# Side-chain replacements in a nanobody designed against a GntR-type protein

The target was an HTH GntR-type domain-containing protein from Bacillales. Its site consisted mainly of a central helix, the loop leading into it and the C-terminal helix.

Target sequence: MNQGMLQKAIPYYEQVQQTIKERIFNGVYEPGDRLYEVQIAREFAISRSPVREAIRTLINEGLLIMDDKSQIYVYEPSLKDVYEIYECRVALESTAVALVAQKASEDQILQLEKTLSDSASAIKKGEKEEMACLNAKFHELIIDFSDNMRLKKLVNELKSLTNYYRFLNLEGEDRPNVIYKGHFDIFQAIKERNPEKASQKLKEHTHDDLENLVNLLNHKRER

Starting nanobody: QVQLQESGGGLVQAGGSLRLSCAASRSISDDYSLNWYRQPPGMQRELVATIVADRYPSYADSVKGRFTISRDRARNTVYLQMNSLKPEDTGVYYCNAADTLVMRRGRDNYWGQGTQVTVSS

This is the structural model for those sequences.
Amino acid sequence: MNQGMLQKAIPYYEQVQQTIKERIFNGVYEPGDRLYEVQIAREFAISRSPVREAIRTLINEGLLIMDDKSQIYVYEPSLKDVYEIYECRVALESTAVALVAQKASEDQILQLEKTLSDSASAIKKGEKEEMACLNAKFHELIIDFSDNMRLKKLVNELKSLTNYYRFLNLEGEDRPNVIYKGHFDIFQAIKERNPEKASQKLKEHTHDDLENLVNLLNHKRER
Amino acid sequence: QVQLQESGGGLVQAGGSLRLSCAASRSISDDYSLNWYRQPPGMQRELVATIVADRYPSYADSVKGRFTISRDRARNTVYLQMNSLKPEDTGVYYCNAADTLVMRRGRDNYWGQGTQVTVSS
């Protein structure tokens, strides 16, 4: 039966964490919603301990907030936070993309091209979750291929909120195609081995995303 | 409680300029955005400009390149410089301070009484 190999079930806290994160991303849990540990434990038919652990992890990632009364809320975007995070992203990611333009291998360039091809296919099929995944993957490949581990660490500290904002940025008129064109322009500059152009195209793309996100969030504030 | 008071409205010819001021009764923290709204005759109030933390302005498409929002923190005042005015810019302009949090949970929201801007052709 057991051939000396240990099997490890996926821990309940990881399953709960994943489900809560998906609910935040797909809007089942809305920004500012109160979450109740006991209700979540009842829903999953498990004890409170793995739920509490999942919540602590999501608080550390910034997707959940605990107030001074230990009440748990879904992260609520603020315009200040959005502007500050995007300012950091521009500095970090424009540096990464310049490095990629200088030194990416041909195999790495092919992987970026494949991601764009897959993005075009997902847009044509209307597959929003796949579009969000491929959007994040394009940027993650640029960070990885920059081969700067300090830069990767800094970007990773912002990763959960950045991916949340990228998912929101799929909303709006023709946004998947606009994002694709931004990524295509960046890719072309990388393929041309033009670091300055790659950096500039990434800044333009990120600014366009920020403008769309701020517009979306301002409409919600008006309500 | 924060009180906001607008001034600087009036009648102006198309192509002209006006500068609106909004004085706050006390200092407003960077956790609040400072905003200008306008209500055209017979229409709903609309956001015109926002400034966050003195450094992140944003504008409605209809006023980009013509209007500039700025803040004088020392005077507790926010300004709207309106250039190249058009008849469609006519309306009551309101100053607003709102929590930068997007959703309405715990959100504070302060409004001035408004100032009339009329742009004649």

All structures and binding outcomes were predicted computationally, not measured. Numbering is sequential along each chain and follows no antibody scheme.

In the starting model, the binder's CDR3 residues T100 and V102 formed backbone hydrogen bonds with target L79 and P77. In CDR2, R55 and Y56 engaged target E87, while V52 lay against target L79, K80 and Y83. This design served as the first lead.

## 1. Y56N+S58G+T100S

The change was Y56N+S58G+T100S, and the predicted verdict was strongly destabilizing for binding. Binder Y56 had packed against target Y83 and hydrogen-bonded to E87, T100 had rested on target L79 and K80, and S58 had made only glancing contact. The variant could not be placed reliably. Shrinking these side chains may have cost packing, but their effects were not separable, and the starting design was kept.

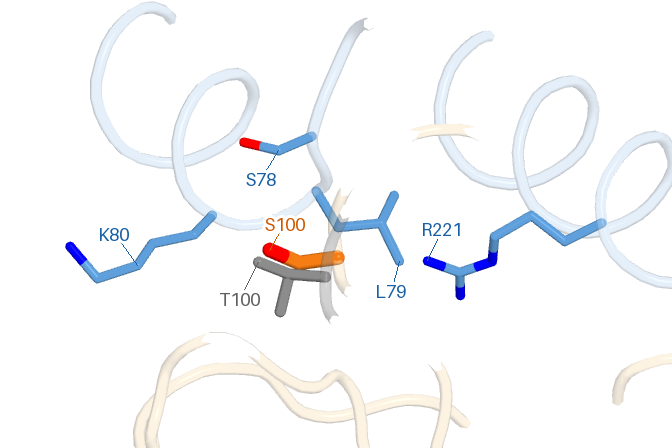
Binder T100S near target L79 and K80, with the old side chain gray, the new one orange and target residues blue. Dashes in these pictures mark polar contacts in a single prediction; a bond that most other predictions lack is treated as absent in the text.

## 2. D31Y+A98S+R104F

Given D31Y+A98S+R104F, predicted binding dropped sharply. In the current lead, CDR1 residue D31 grazed target K80, while in CDR3, A98 grazed target R221 and R104 leaned on target R223. No dependable complex emerged to show which replacement was responsible, and none was retained.

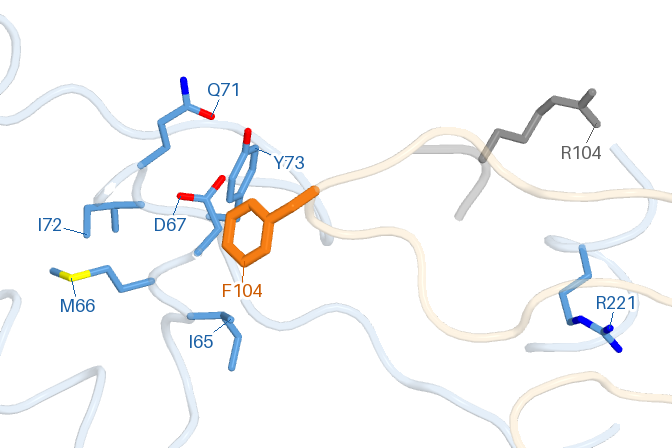
Binder R104F, overlaid on the earlier design's pose, with target I65, M66, Y73 and R221.

## 3. R104T

For R104T, computed binding was about steady. The shorter threonine gave up packing on target R223 and only brushed E76, while a close approach between the positive charges of binder R107 and target R221 disappeared. Either these changes offset each other or both mattered little. The current lead kept R104.

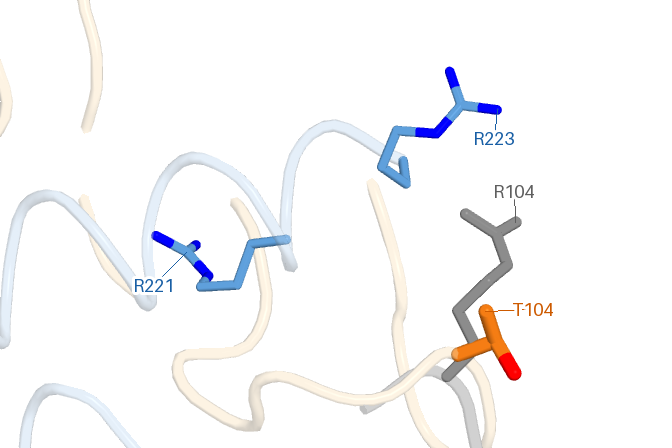
Binder R104T with target R221 and R223.

## 4. T50I+T100S+R104D

In short, T50I+T100S+R104D was predicted to be far worse. Binder T50, in CDR2, had scarcely reached target N218, whereas T100 and R104 had both supplied packing. The variant had no trustworthy pose and was discarded. It shared T100S with step 1, which cast suspicion on the loss of threonine's methyl group without isolating it.

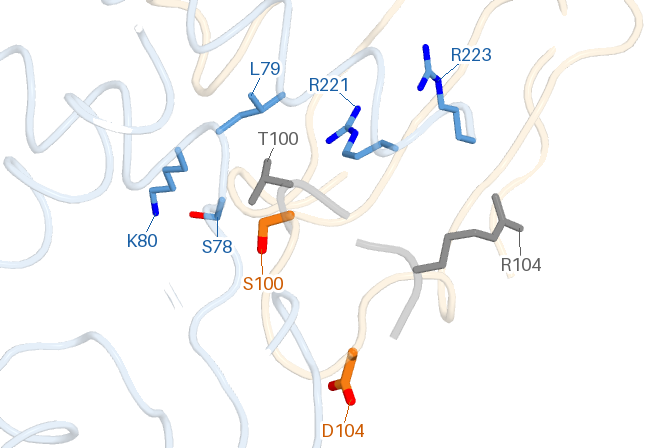
Binder T100S+R104D with target L79, K80, R221 and R223.

## 5. T100Q

The single replacement T100Q was predicted to destabilize binding. No reliable pose showed what became of the backbone bond to target L79 or the packing on L79 and K80. Threonine is compact and beta-branched, and it may have supported that backbone pairing better than a long, flexible glutamine. T100 stayed.

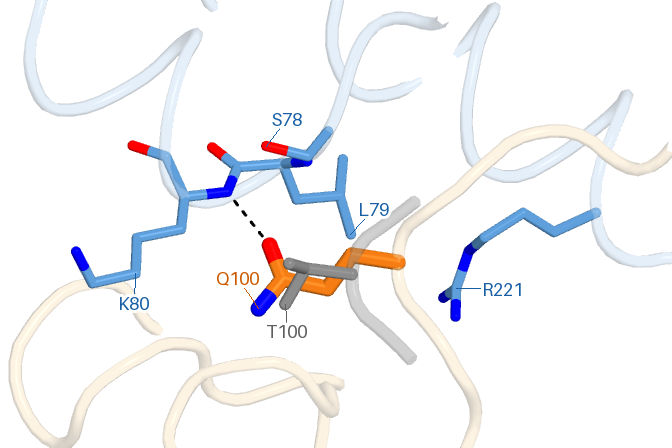
Binder T100Q with target S78, L79, K80 and R221.

## 6. R55Y

With R55Y, modelled binding dropped. Arginine had formed a salt bridge with target E87; tyrosine instead hydrogen-bonded to E87 and packed against it and Y83. Neighbouring binder Y56 lost its own contacts with those two residues. Despite new hydrogen bonds elsewhere, to target N215 and N218, the ring appeared to displace its neighbour while sacrificing a charge pair. The current lead was unchanged.

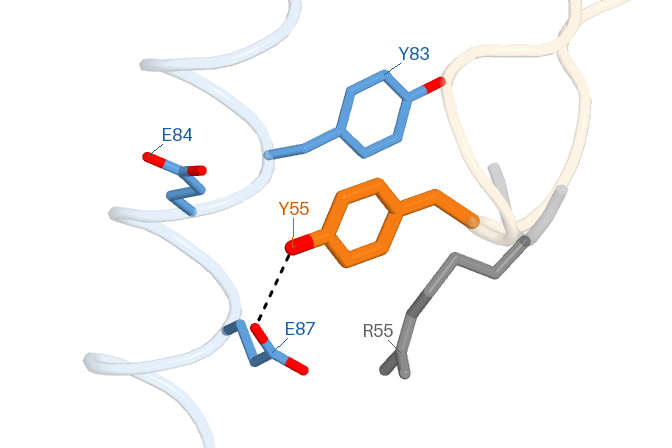
Binder R55Y with target Y83, E84 and E87, the old binder overlaid on the new pose.

## 7. L101Y

For L101Y, predicted binding was higher. Leucine at this CDR3 position had packed only on target E76, whereas tyrosine covered both E76 and S78. Binder A98, V102 and M103 gained packing on target R221, L79 and P77, respectively, although M103 let go of target E76 and T100 of target K80. The broad ring, with its polar hydroxyl, probably suited this polar loop better than leucine. The variant became the current lead.

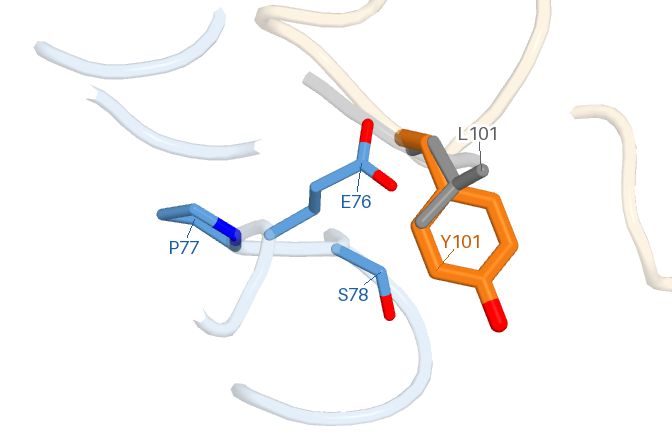
Binder L101Y with target E76, P77 and S78.

## 8. R104Y

Put simply, R104Y was computed to be much worse. In the current lead, R104 now formed a salt bridge with target E76, which tyrosine hardly touched. The packing gained by binder A98, V102 and M103 in step 7 also vanished. Threonine had been tolerated here before that salt bridge existed, suggesting that arginine's value depended on the arrangement of the loop. The replacement was dropped.

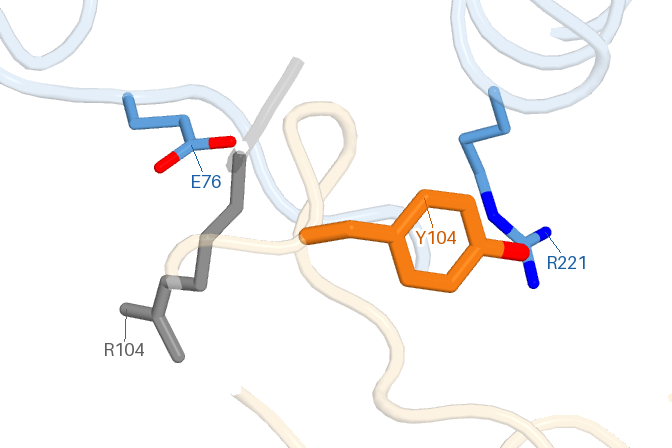
Binder R104Y with target E76 and R221.

## 9. S58N+M103F+R105K

The change was S58N+M103F+R105K, and the modelled verdict was stabilizing for binding. In CDR2, where serine had only skimmed the surface, N58 packed on target V214 and hydrogen-bonded to N215. In CDR3, F103 kept methionine's contacts with target P31, P77 and K220, offering the prolines a flat aromatic face. Neither residue at binder position 105 made lasting contact. The amide and the ring were both plausible contributors, but neither was tested alone. All three replacements entered the current lead.

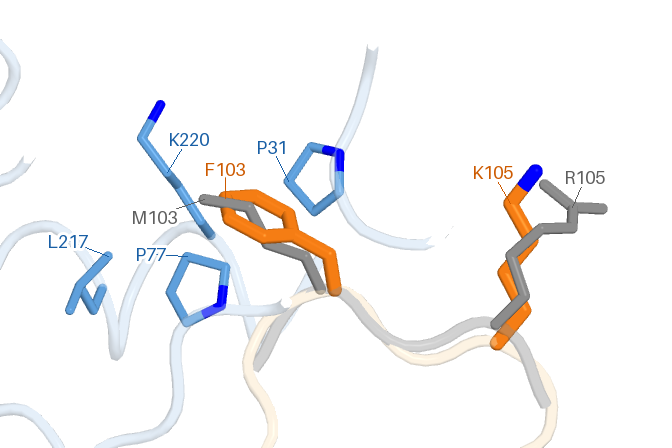
Binder M103F+R105K with target P31, P77, L217 and K220.

## 10. T50E+R55K+F103T

Given T50E+R55K+F103T, expected binding fell. Binder E50 gained a hydrogen bond to target N218 and a salt bridge with R221, and K55 preserved the charge pair with target E87. However, T103 left target P31, P77 and K220 for E76, and framework residues Y37 and L47 lost packing on target E222 and N218. The added polar contacts apparently did not repay the lost packing, and the variant was set aside.

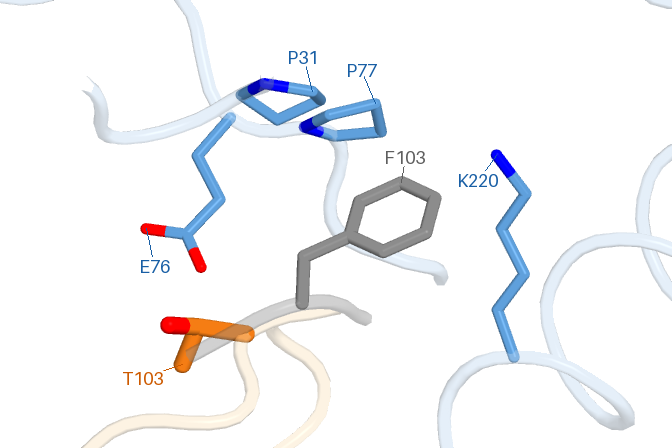
Binder F103T with target P31, E76, P77 and K220.

## 11. V52M+Y56R+R104N

For V52M+Y56R+R104N, predicted binding was much lower. Binder M52 kept valine's contacts and also reached target L79. R56 exchanged tyrosine's hold on target Y83 and E87 for a hydrogen bond to H207, and N104 lost the salt bridge with target E76. Either loss could have explained the decline, though a cost from methionine was not excluded. The current lead stood.

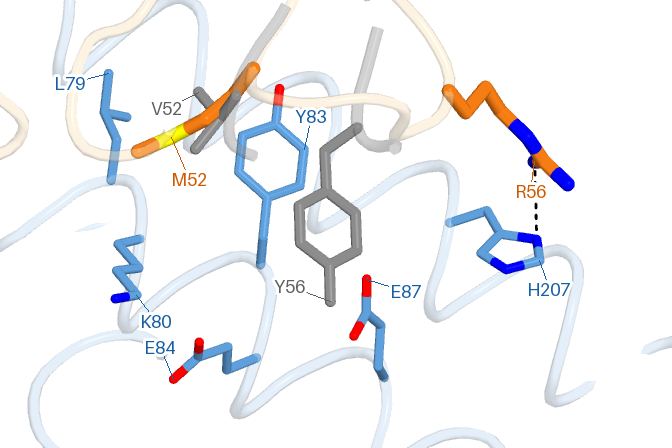
Binder V52M+Y56R with target L79, K80, Y83, E87 and H207.

## 12. V102I+F103D+R104Y

In brief, the prediction for V102I+F103D+R104Y was far worse. Binder I102 preserved the backbone bond to target P77, but D103 made no stable contact, consistent with a carboxylate being ill suited to the proline patch. Y104 moved from target E76 to R221, leaving binder R107 to pair with E76. Because R104Y had been harmful alone, the decline could not be assigned to F103D. Nothing was carried forward.

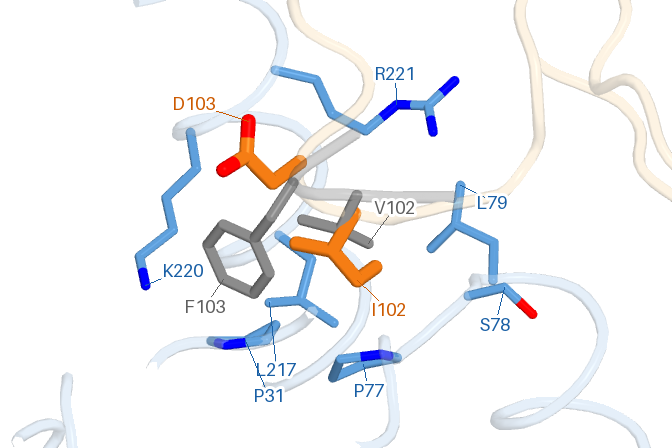
Binder V102I+F103D with target P31, P77, L79, L217 and K220.

## 13. D30E+F103T+R107M

The combination D30E+F103T+R107M was computed to be strongly destabilizing for binding. Binder E30 still lay against target K80. T103 touched target P31 and hydrogen-bonded to E76 but no longer covered P77 or K220, and M107 lost arginine's packing and hydrogen bond with target R221. Loosening CDR3 at both places was the likeliest cause, and the current lead was retained.

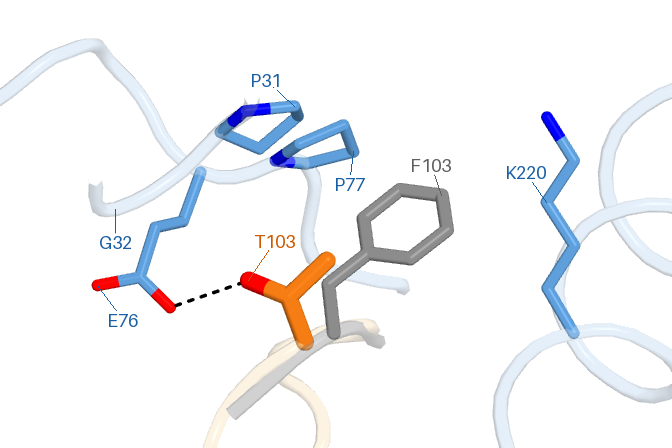
Binder F103T with target P31, G32, E76, P77 and K220.

## 14. D99W

With D99W, predicted binding fell steeply. This CDR3 position kept its backbone hydrogen bond to target R221, so its own contacts did not explain the result. Binder F103 and R104 made new contacts with target E76, while Y37, L47 and Y56 lost packing on target E222, N218 and E87. The bulky indole may have shifted how the nanobody sat. D99 was kept.

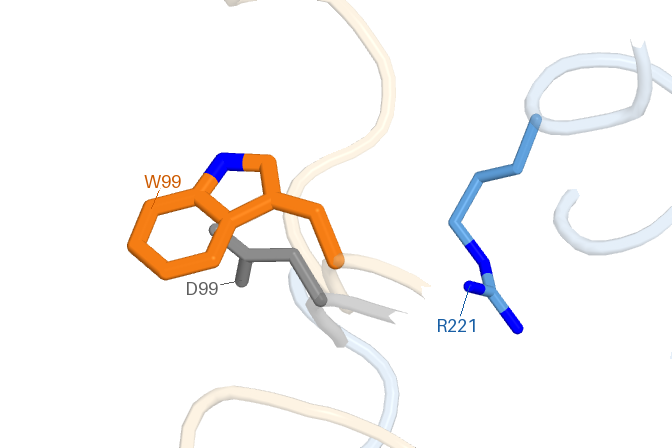
Binder D99W with target R221.

## 15. T100F

For T100F, modelled binding was far lower. Threonine had packed on target L79 and paired with its backbone, and the phenylalanine variant could not be positioned with confidence. Together with the serine and glutamine variants, this suggested a close requirement for threonine's size and shape. T100 again remained.

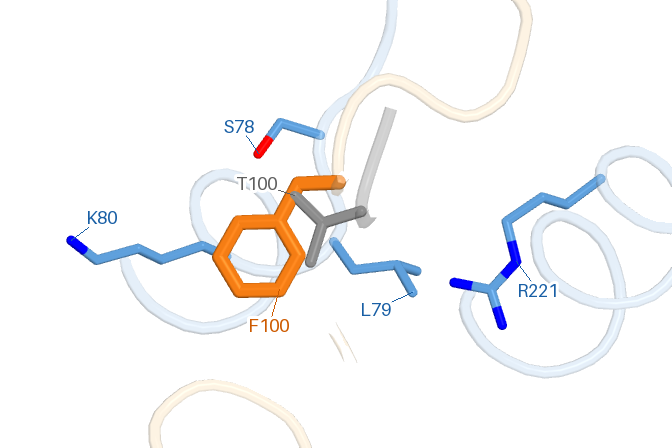
Binder T100F with target S78, L79, K80 and R221.

## 16. T50Q

In a word, the prediction for T50Q was better. Glutamine hydrogen-bonded to target N218, which threonine had barely reached. Binder T100 regained packing on target K80, while A98 lost a backbone bond to target R221. The longer polar side chain probably bridged the gap to the C-terminal helix. Glutamate had also reached N218 in step 10, where its charge or the accompanying replacements may have masked any benefit. T50Q joined the current lead.

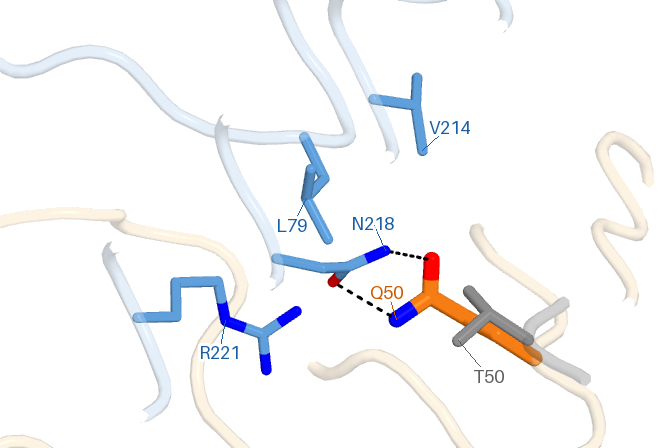
Binder T50Q with target L79, V214, N218 and R221.

## Final design and target preferences

The best design carried T50Q+S58N+L101Y+M103F+R105K. Its interface was confidently modelled, and its predicted binding was far better than that of the starting nanobody.

Final sequence: QVQLQESGGGLVQAGGSLRLSCAASRSISDDYSLNWYRQPPGMQRELVAQIVADRYPNYADSVKGRFTISRDRARNTVYLQMNSLKPEDTGVYYCNAADTYVFRKGRDNYWGQGTQVTVSS

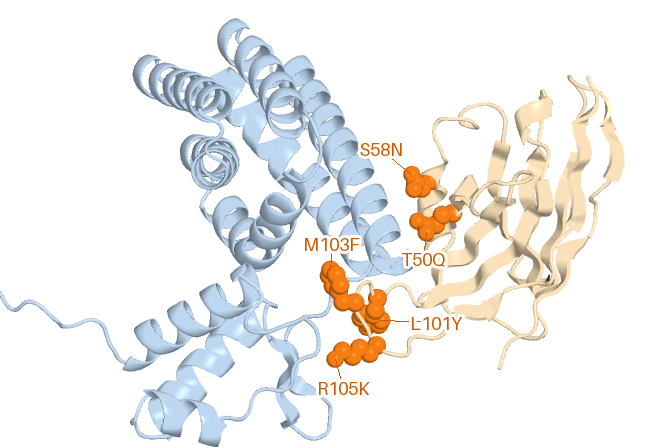
The final complex, with the target pale blue, the binder pale orange and side chains differing from the start as orange spheres.

The predictions favored a CDR3 paired with the backbone of target P77 and L79 through compact, branched V102 and T100. Around this core, they preferred tyrosine at binder position 101 over target E76 and S78, and arginine at 104 for target E76. Combined replacements also pointed to a large hydrophobic residue at 103 for target P31 and P77, and arginine at 107 for target R221.

In CDR2, the favored pattern was a long neutral amide at 50 for target N218, a positive charge at 55 for target E87 and, less directly supported, tyrosine at 56 for target Y83 and E87. The role of binder N58 remained uncertain, as its contacts did not persist in the final model.

The predictions disfavored replacing binder T100, placing tryptophan at 99, exchanging R55 or R104 for tyrosine, and combinations with a small polar or acidic residue at 103. New contacts generally did not raise predicted binding when established salt bridges or framework packing were lost in return.